A histidine sits on one of the strands of this site, its polar ring surrounded by hydrophobic side chains. It belongs to the target, a DUF424 family protein from Candidatus Diapherotrites, and the binder was a nanobody.

Target sequence: MLYCKMHNLQNTFILACCDKELIGKTLKDDQREVFIDENFYKGKLIDEPKLAGLLKEAESINLFGKKSVGVAIEKGFISATDIITIDGIEHAIIMKV

Starting nanobody: QVQLVESGGGSVQPGGSLRLSCVVSGYYSSLQTMGWFRQVPGKGLEWVSGIERLNTLKYYADSVKGRFTISQDNAKNTVYLQMNSLKPEDTAMYYCAAGRPDYRDFTNMDYWGKGTQVTVSS

Predicted structure:
Amino acid sequence: MLYCKMHNLQNTFILACCDKELIGKTLKDDQREVFIDENFYKGKLIDEPKLAGLLKEAESINLFGKKSVGVAIEKGFISATDIITIDGIEHAIIMKV
Amino acid sequence: QVQLVESGGGSVQPGGSLRLSCVVSGYYSSLQTMGWFRQVPGKGLEWVSGIERLNTLKYYADSVKGRFTISQDNAKNTVYLQMNSLKPEDTAMYYCAAGRPDYRDFTNMDYWGKGTQVTVSS
């Protein structure tokens, strides 16, 4: 299960999605730190098939976690070279032209 | 049109501090990754720090970690670089850039500012 929130910022639709368990965690490694903010990521609770559909519609997409990033890889939106890993957790941003 | 305008550069003595600002105009809400780069005359660009503006993911080069802090104020469309404990080797032209998530390589940044000079000397 995944949290997913659609943002409409100045007529740009941004899909923020993270694996459910990541909400409220702070991820930190030698060069990076991030707080998985519920205000940005915590929207509707959805499954992977639903996320796959939403990935087609969004102009910009922000993903945290193995499940969330895995859907984007499986559906061909990104490859493994587009992913970074922070504190063992996968992250990807997709910006469609 | 997306435009990036840096400010806050200047001259300081070693150990001093400066805060750089980068004001973004145009398509700010669609630009998710920003960073600071620097260039010493006759040398290549060096990545300094990056931020994903819609979340709090911050990135630092080893040479500046613990001394520099990147931050943002989305209400003002501004990204900051607080530079503390400045050293002569921090002397460079500092550029703000925006683009895709590959923030470590300036060939993937779509928009660049004109730069602001930072000089650290006795």

All structures and outcomes here were computed, and none was measured in an experiment. Numbering is sequential along each chain, with no antibody scheme applied.

At the start, that histidine, H91, hydrogen-bonded to binder E52 in CDR2. The rest of CDR2 lay across neighbouring hydrophobic residues and along a target strand, while CDR1 reached target L9 and Q10, and CDR3 met target I84, I93 and M95. Every edit was made on the template, meaning the best nanobody so far.

## Trial 1: L54

L54→D in CDR2 gave a poorer predicted binder. The leucine had rested against target L9, I14 and F40, and with aspartate the complex could not be modelled confidently. A short, charged side chain probably paid to shed its water in this greasy patch and got little back.

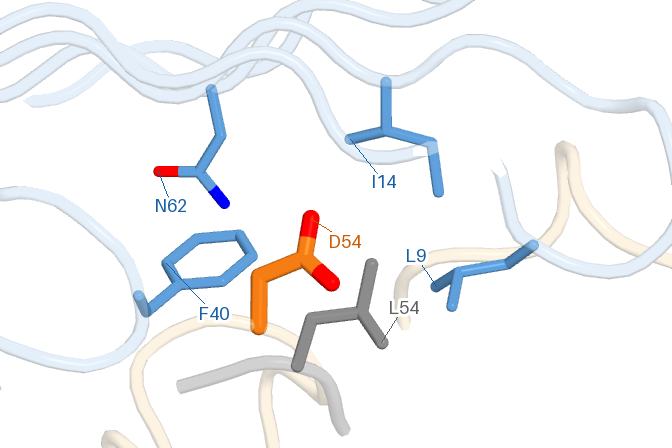
L54→D laid onto the earlier pose near target L9, I14 and F40, with the old side chain gray, the new one orange and the target's residues blue. Throughout, dashed lines are the polar contacts of just the one model drawn; the text counts only contacts that most of the models share.

## Trial 2: N55, R100 and P101

The combination of N55→P, R100→P and P101→A ranked worse. Binder N55 had packed against target F40 and Y41 and hydrogen-bonded to the latter, while R100 and P101 had touched target M95 and I93, respectively. No reliable pose emerged. The new prolines may have distorted the loops, but no single edit can be blamed.

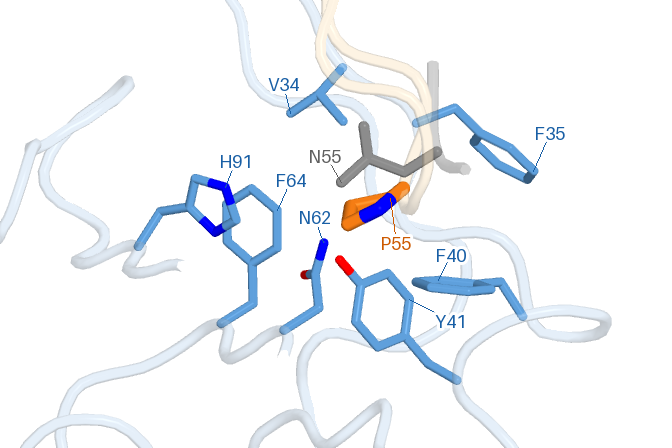
N55→P laid onto the earlier pose, beside target F40 and Y41.

## Trial 3: L57

Computed binding went down with L57→S. This CDR2 leucine had leaned on target V34 and I86, and the variant's placement was uncertain. Serine was probably too small and polar to cover those side chains.

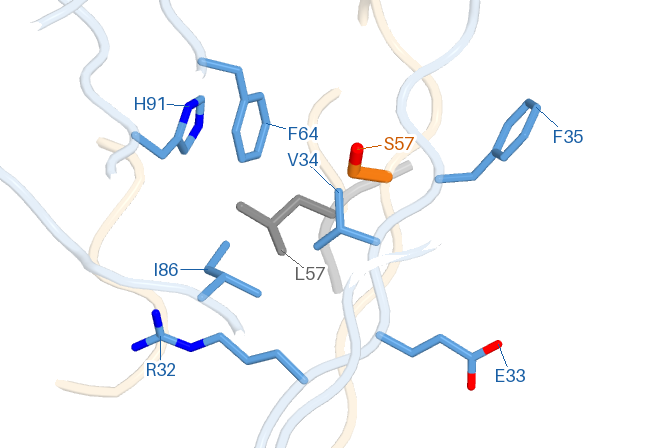
L57→S among target V34, F64, I86 and H91.

## Trial 4: S30

S30→I in CDR1 left the ranking about the same and was not kept. Serine had only grazed target T12 and M95, and isoleucine only grazed target L9, Q10 and T12. The added hydrophobic bulk apparently found little to settle against.

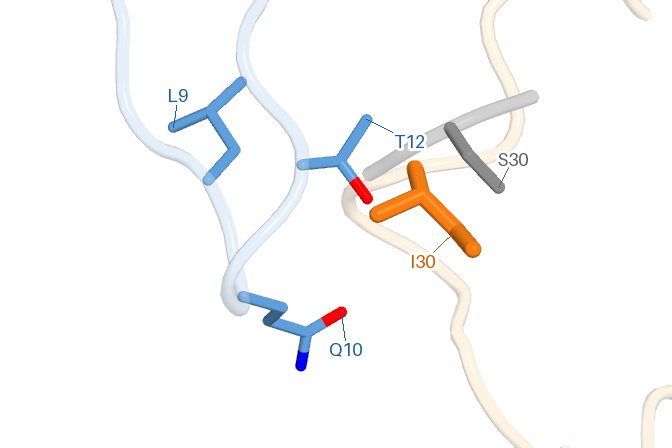
S30→I near target L9, Q10 and T12.

## Trial 5: T56 and G99

T56→N in CDR2 with G99→L in CDR3 ranked better and became the template. Position 56 stayed in marginal contact with target E33 and V34, and neither residue at 99 touched the target steadily. Elsewhere, binder Y28 gained packing with target Q10, and binder L57 with target H91, while binder K65 lost a hydrogen bond to the backbone of target D30. The benefit may have come indirectly through loop shape, though the contacts do not settle it.

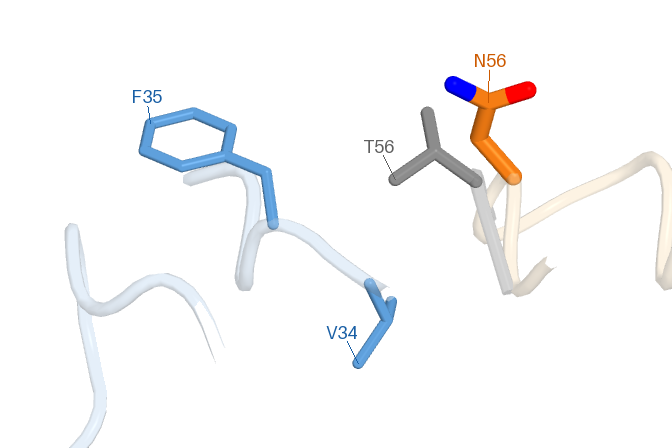
T56→N beside target V34 and F35.

## Trial 6: N56 and K58

N56→H with K58→N was far inferior by the score. Binder N56 had merely brushed the target, whereas K58 had made a backbone-to-backbone hydrogen bond with target E33. Asparagine can in principle make that bond too, so a disturbed CDR2 conformation is plausible, but there was no trustworthy pose to check.

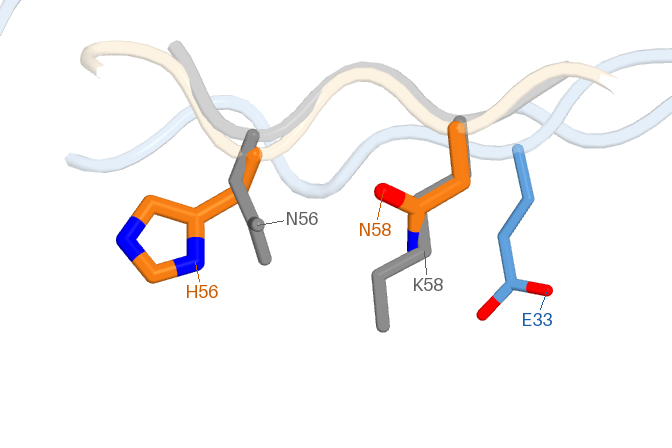
K58→N and N56→H laid onto the earlier pose, near target E33.

## Trial 7: Y59

Y59→T made no clear difference to computed binding, so the template stayed. The tyrosine had lain against target R32 and I84, while threonine met target Q31 and R32. New contacts elsewhere, including binder L57 on target R32 and binder R104 on target I93, may have made up for the missing ring.

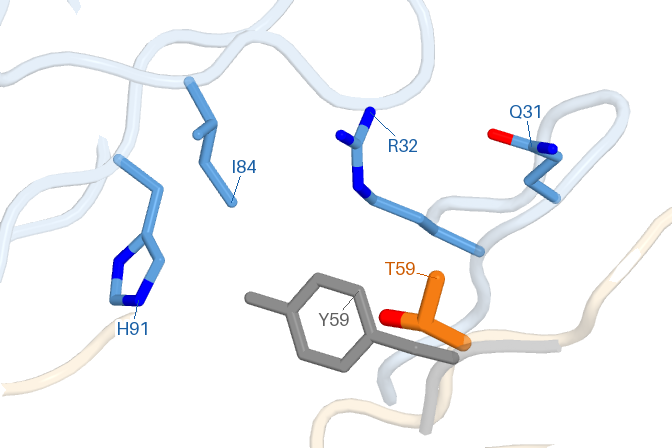
Y59→T with target Q31, R32 and I84.

## Trial 8: Y28 and S29

The CDR1 pair Y28→V and S29→Q ranked about level with the template and was set aside. Both the packing of Y28 and a backbone hydrogen bond from S29 to target Q10 disappeared. That suggests these contacts contributed little.

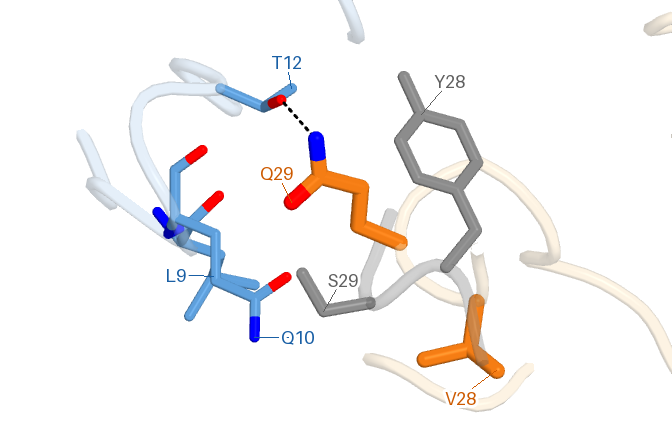
S29→Q and Y28→V near target L9, Q10 and T12, with the old binder laid onto the new pose.

## Trial 9: E52 and Y103

Together, E52→L and Y103→S were predicted to diminish binding sharply. Binder E52 had hydrogen-bonded to target H91 and packed against H91 and I93, while Y103 in CDR3 had hardly reached target M95. The variant could not be placed with confidence. Leucine's side chain cannot hydrogen-bond, making it the likelier culprit, although this trial did not separate the two.

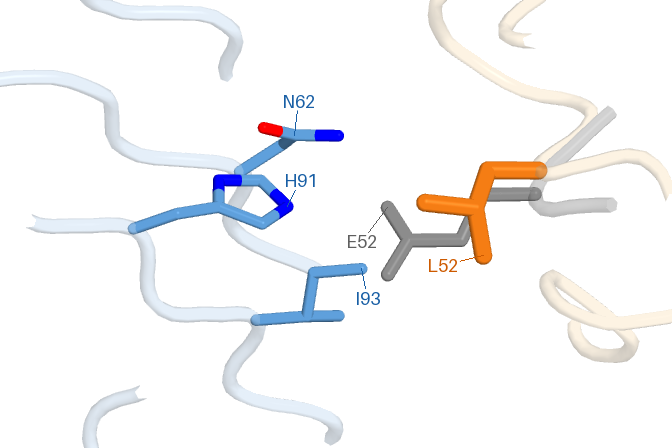
E52→L facing target N62, H91 and I93.

## Trial 10: E52 and L57

E52→T with L57→E produced a far poorer predicted binder, with no dependable pose. Threonine was probably too short to reach target H91 as glutamate had. The other edit put a charge where leucine had covered target V34, I86 and H91, so either or both could have done the damage.

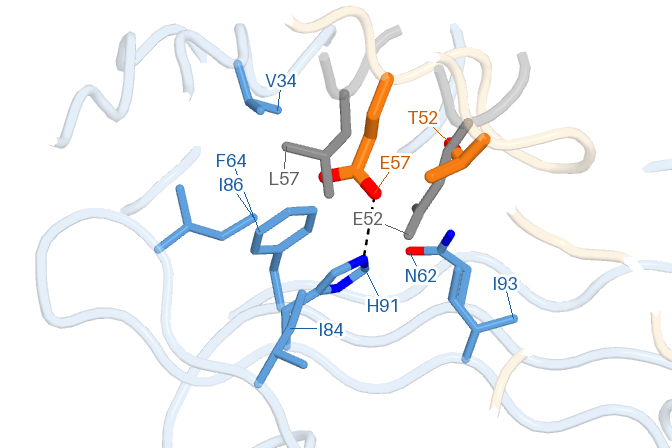
L57→E and E52→T amid target V34, I86, H91 and I93.

## Trial 11: P101, D102 and R104

Computed binding went up greatly with P101→Y, D102→P and R104→H, and all three entered the template. These CDR3 positions had been making little or no contact. Now Y101 packed against target M95, P102 against target I93 and M95, and H104 against target I84.

Laying rings over this hydrophobic strand surface probably outweighed the losses, which included hydrogen bonds from binder Q32 to target S60 and from binder N55 to target Y41. The credit belongs to the group.

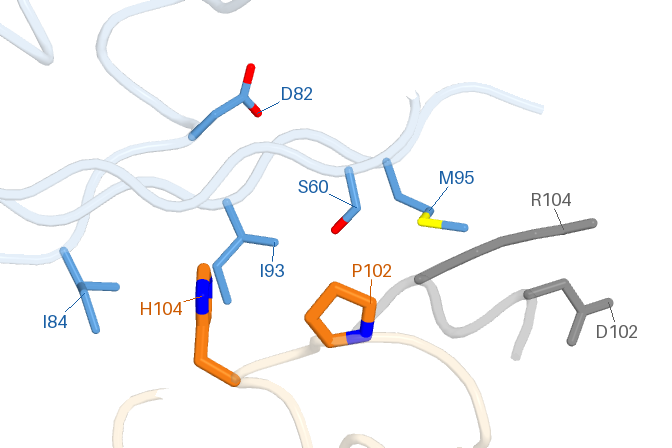
R104→H and D102→P near target I84, I93 and M95, with the old binder laid onto the new pose.

## Trial 12: E52 and N56

E52→P plus N56→G ranked far worse, and no convincing complex was found. Proline removed the carboxylate that had bonded to target H91, while glycine may have loosened CDR2. Every replacement of E52 thus came with a large drop, though always alongside another edit.

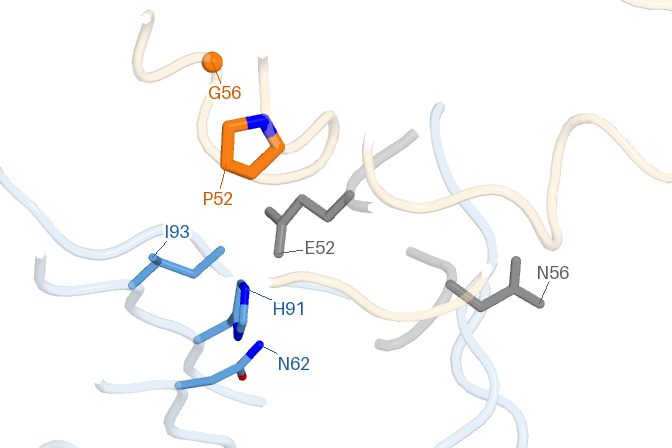
E52→P and N56→G with target N62, H91 and I93.

## Trial 13: K58

With K58→R, predicted binding held roughly steady, and the edit was not adopted. Arginine kept the backbone bond to target E33 and added a salt bridge to it, and binder N55 regained its bond to target Y41. The salt bridge may have earned little because water competes well for surface charges.

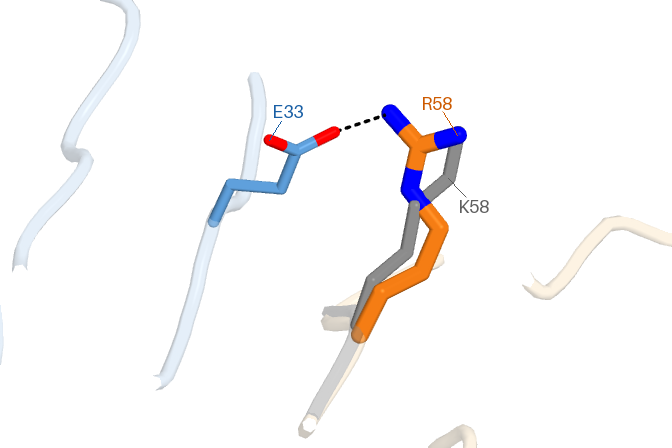
K58→R beside target E33.

## Trial 14: L54 and N55

L54→W with N55→S sent computed binding far down. Tryptophan still met target L9 and I14 but lost F40, and serine gave up the asparagine's packing on target F40 and Y41. Binder K65 also lost its salt bridge to target D30, though it gained hydrogen bonds to the nearby backbone. Uncovering the two aromatic residues is a likely cause, perhaps compounded by tryptophan's bulk.

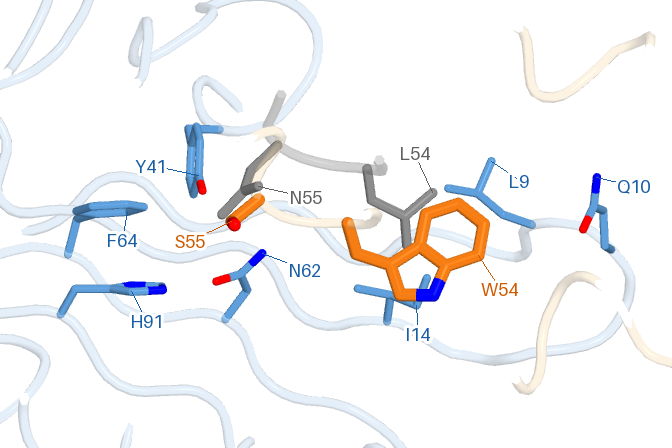
N55→S and L54→W among target L9, I14, Y41 and N62.

## Trial 15: Y103

On its own, Y103→S was superior by the score and was carried forward. Both residues only skimmed target I93, so the local contacts do not explain the gain, although binder N55 recovered its hydrogen bond to target Y41. The result also points to E52→L as the problem in trial 9, with the caveat that CDR3 had changed since then.

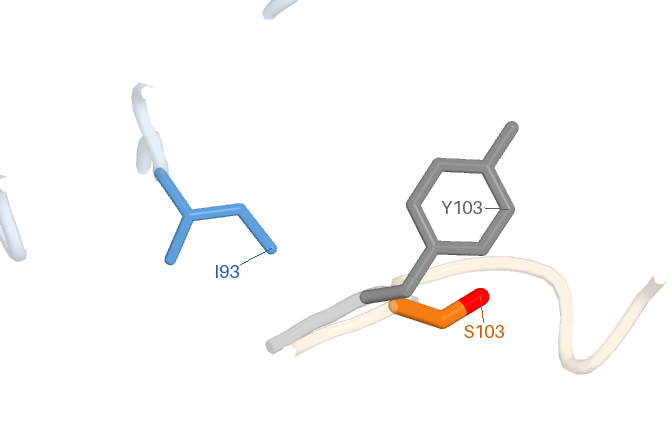
Y103→S next to target I93.

## Trial 16: S30 and L57

S30→Q with L57→M ranked about the same, leaving the template unchanged. Glutamine hydrogen-bonded to target Q10, and methionine kept the leucine's partners while adding target R32 and F64. Position 57 seemed to tolerate another hydrophobic side chain, but the extra contacts brought no clear predicted gain.

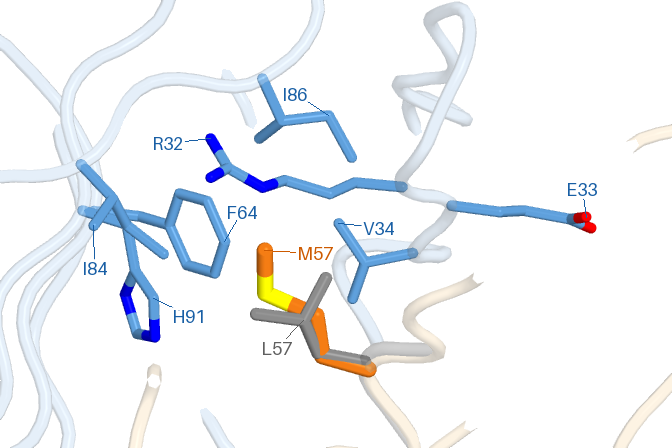
L57→M against target R32, V34, F64, I86 and H91.

## Trial 17: S29 and K58

A poorer predicted binder came from S29→Y with K58→H. Tyrosine lost the serine's hydrogen bond to target Q10, while histidine preserved the backbone bond to target E33. Binder N55 traded target Y41 for target N62, and binder L57 came away from target H91. Since an earlier change at position 29 was tolerated, this CDR2 rearrangement may have mattered more.

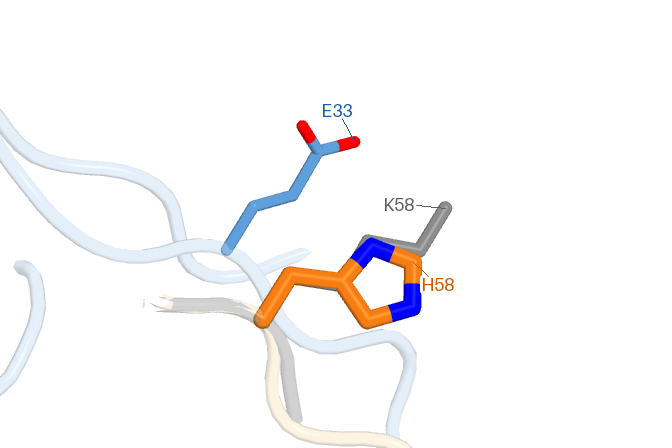
K58→H beside target E33.

## Trial 18: Q32 and P102

Q32→L in CDR1 and P102→E in CDR3 were predicted to boost binding, and both were kept. Glutamate retained the packing on target I93, added packing on target N62, and hydrogen-bonded to target S60 and N62. Leucine only brushed target L9 and I14, where glutamine had packed against L9. Binder H104 also gained a hydrogen bond to the backbone of target D82.

Glutamate plausibly reached polar partners that neither proline nor the shorter original aspartate could, but the two edits were not tested apart.

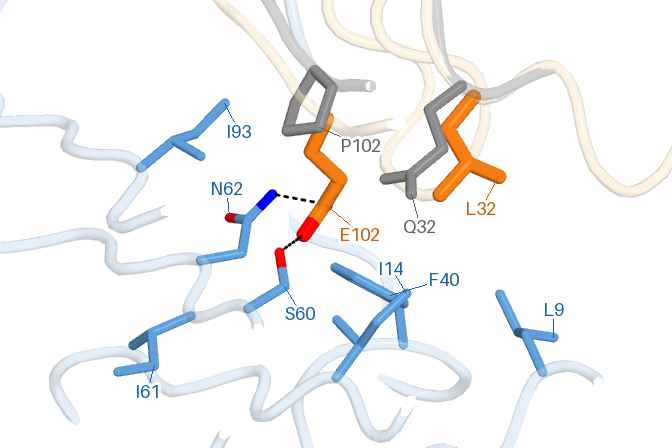
P102→E and Q32→L with target L9, I14, S60, N62 and I93.

## What this target wants

The best design came from trial 18. It ranked far better than the start and had a confidently modelled interface, with the net edits Q32→L, T56→N, G99→L, P101→Y, D102→E, Y103→S and R104→H.

Final nanobody: QVQLVESGGGSVQPGGSLRLSCVVSGYYSSLLTMGWFRQVPGKGLEWVSGIERLNNLKYYADSVKGRFTISQDNAKNTVYLQMNSLKPEDTAMYYCAALRYESHDFTNMDYWGKGTQVTVSS

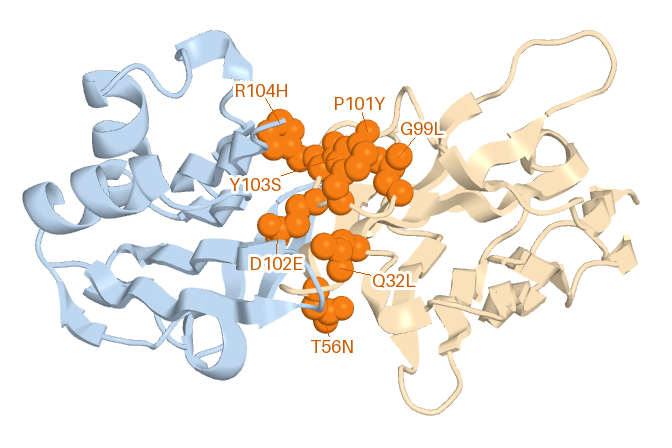
The whole final complex, with the target pale blue, the binder pale orange and side chains that differ from the start as orange spheres.

The predictions favor a binder anchored by CDR2. That means glutamate at 52 for target H91, leucine at 54 for target L9 and F40, asparagine at 55 for target F40 and Y41, and leucine or methionine at 57 for the patch around target V34. The backbone at binder positions 58 and 60 pairs with target E33 and Q31, and lysine or arginine serves about equally at 58.

In CDR3 they favor covering target I84, I93 and M95, here with rings at 101 and 104 and a glutamate at 102 that also reaches target S60 and N62. Serine is preferred to tyrosine at 103.

They disfavor small polar or charged replacements for the CDR2 leucines and, on the evidence of combined edits, losing E52 or putting proline into that loop. Extra contacts at binder positions 30 and 58 are expected to add little.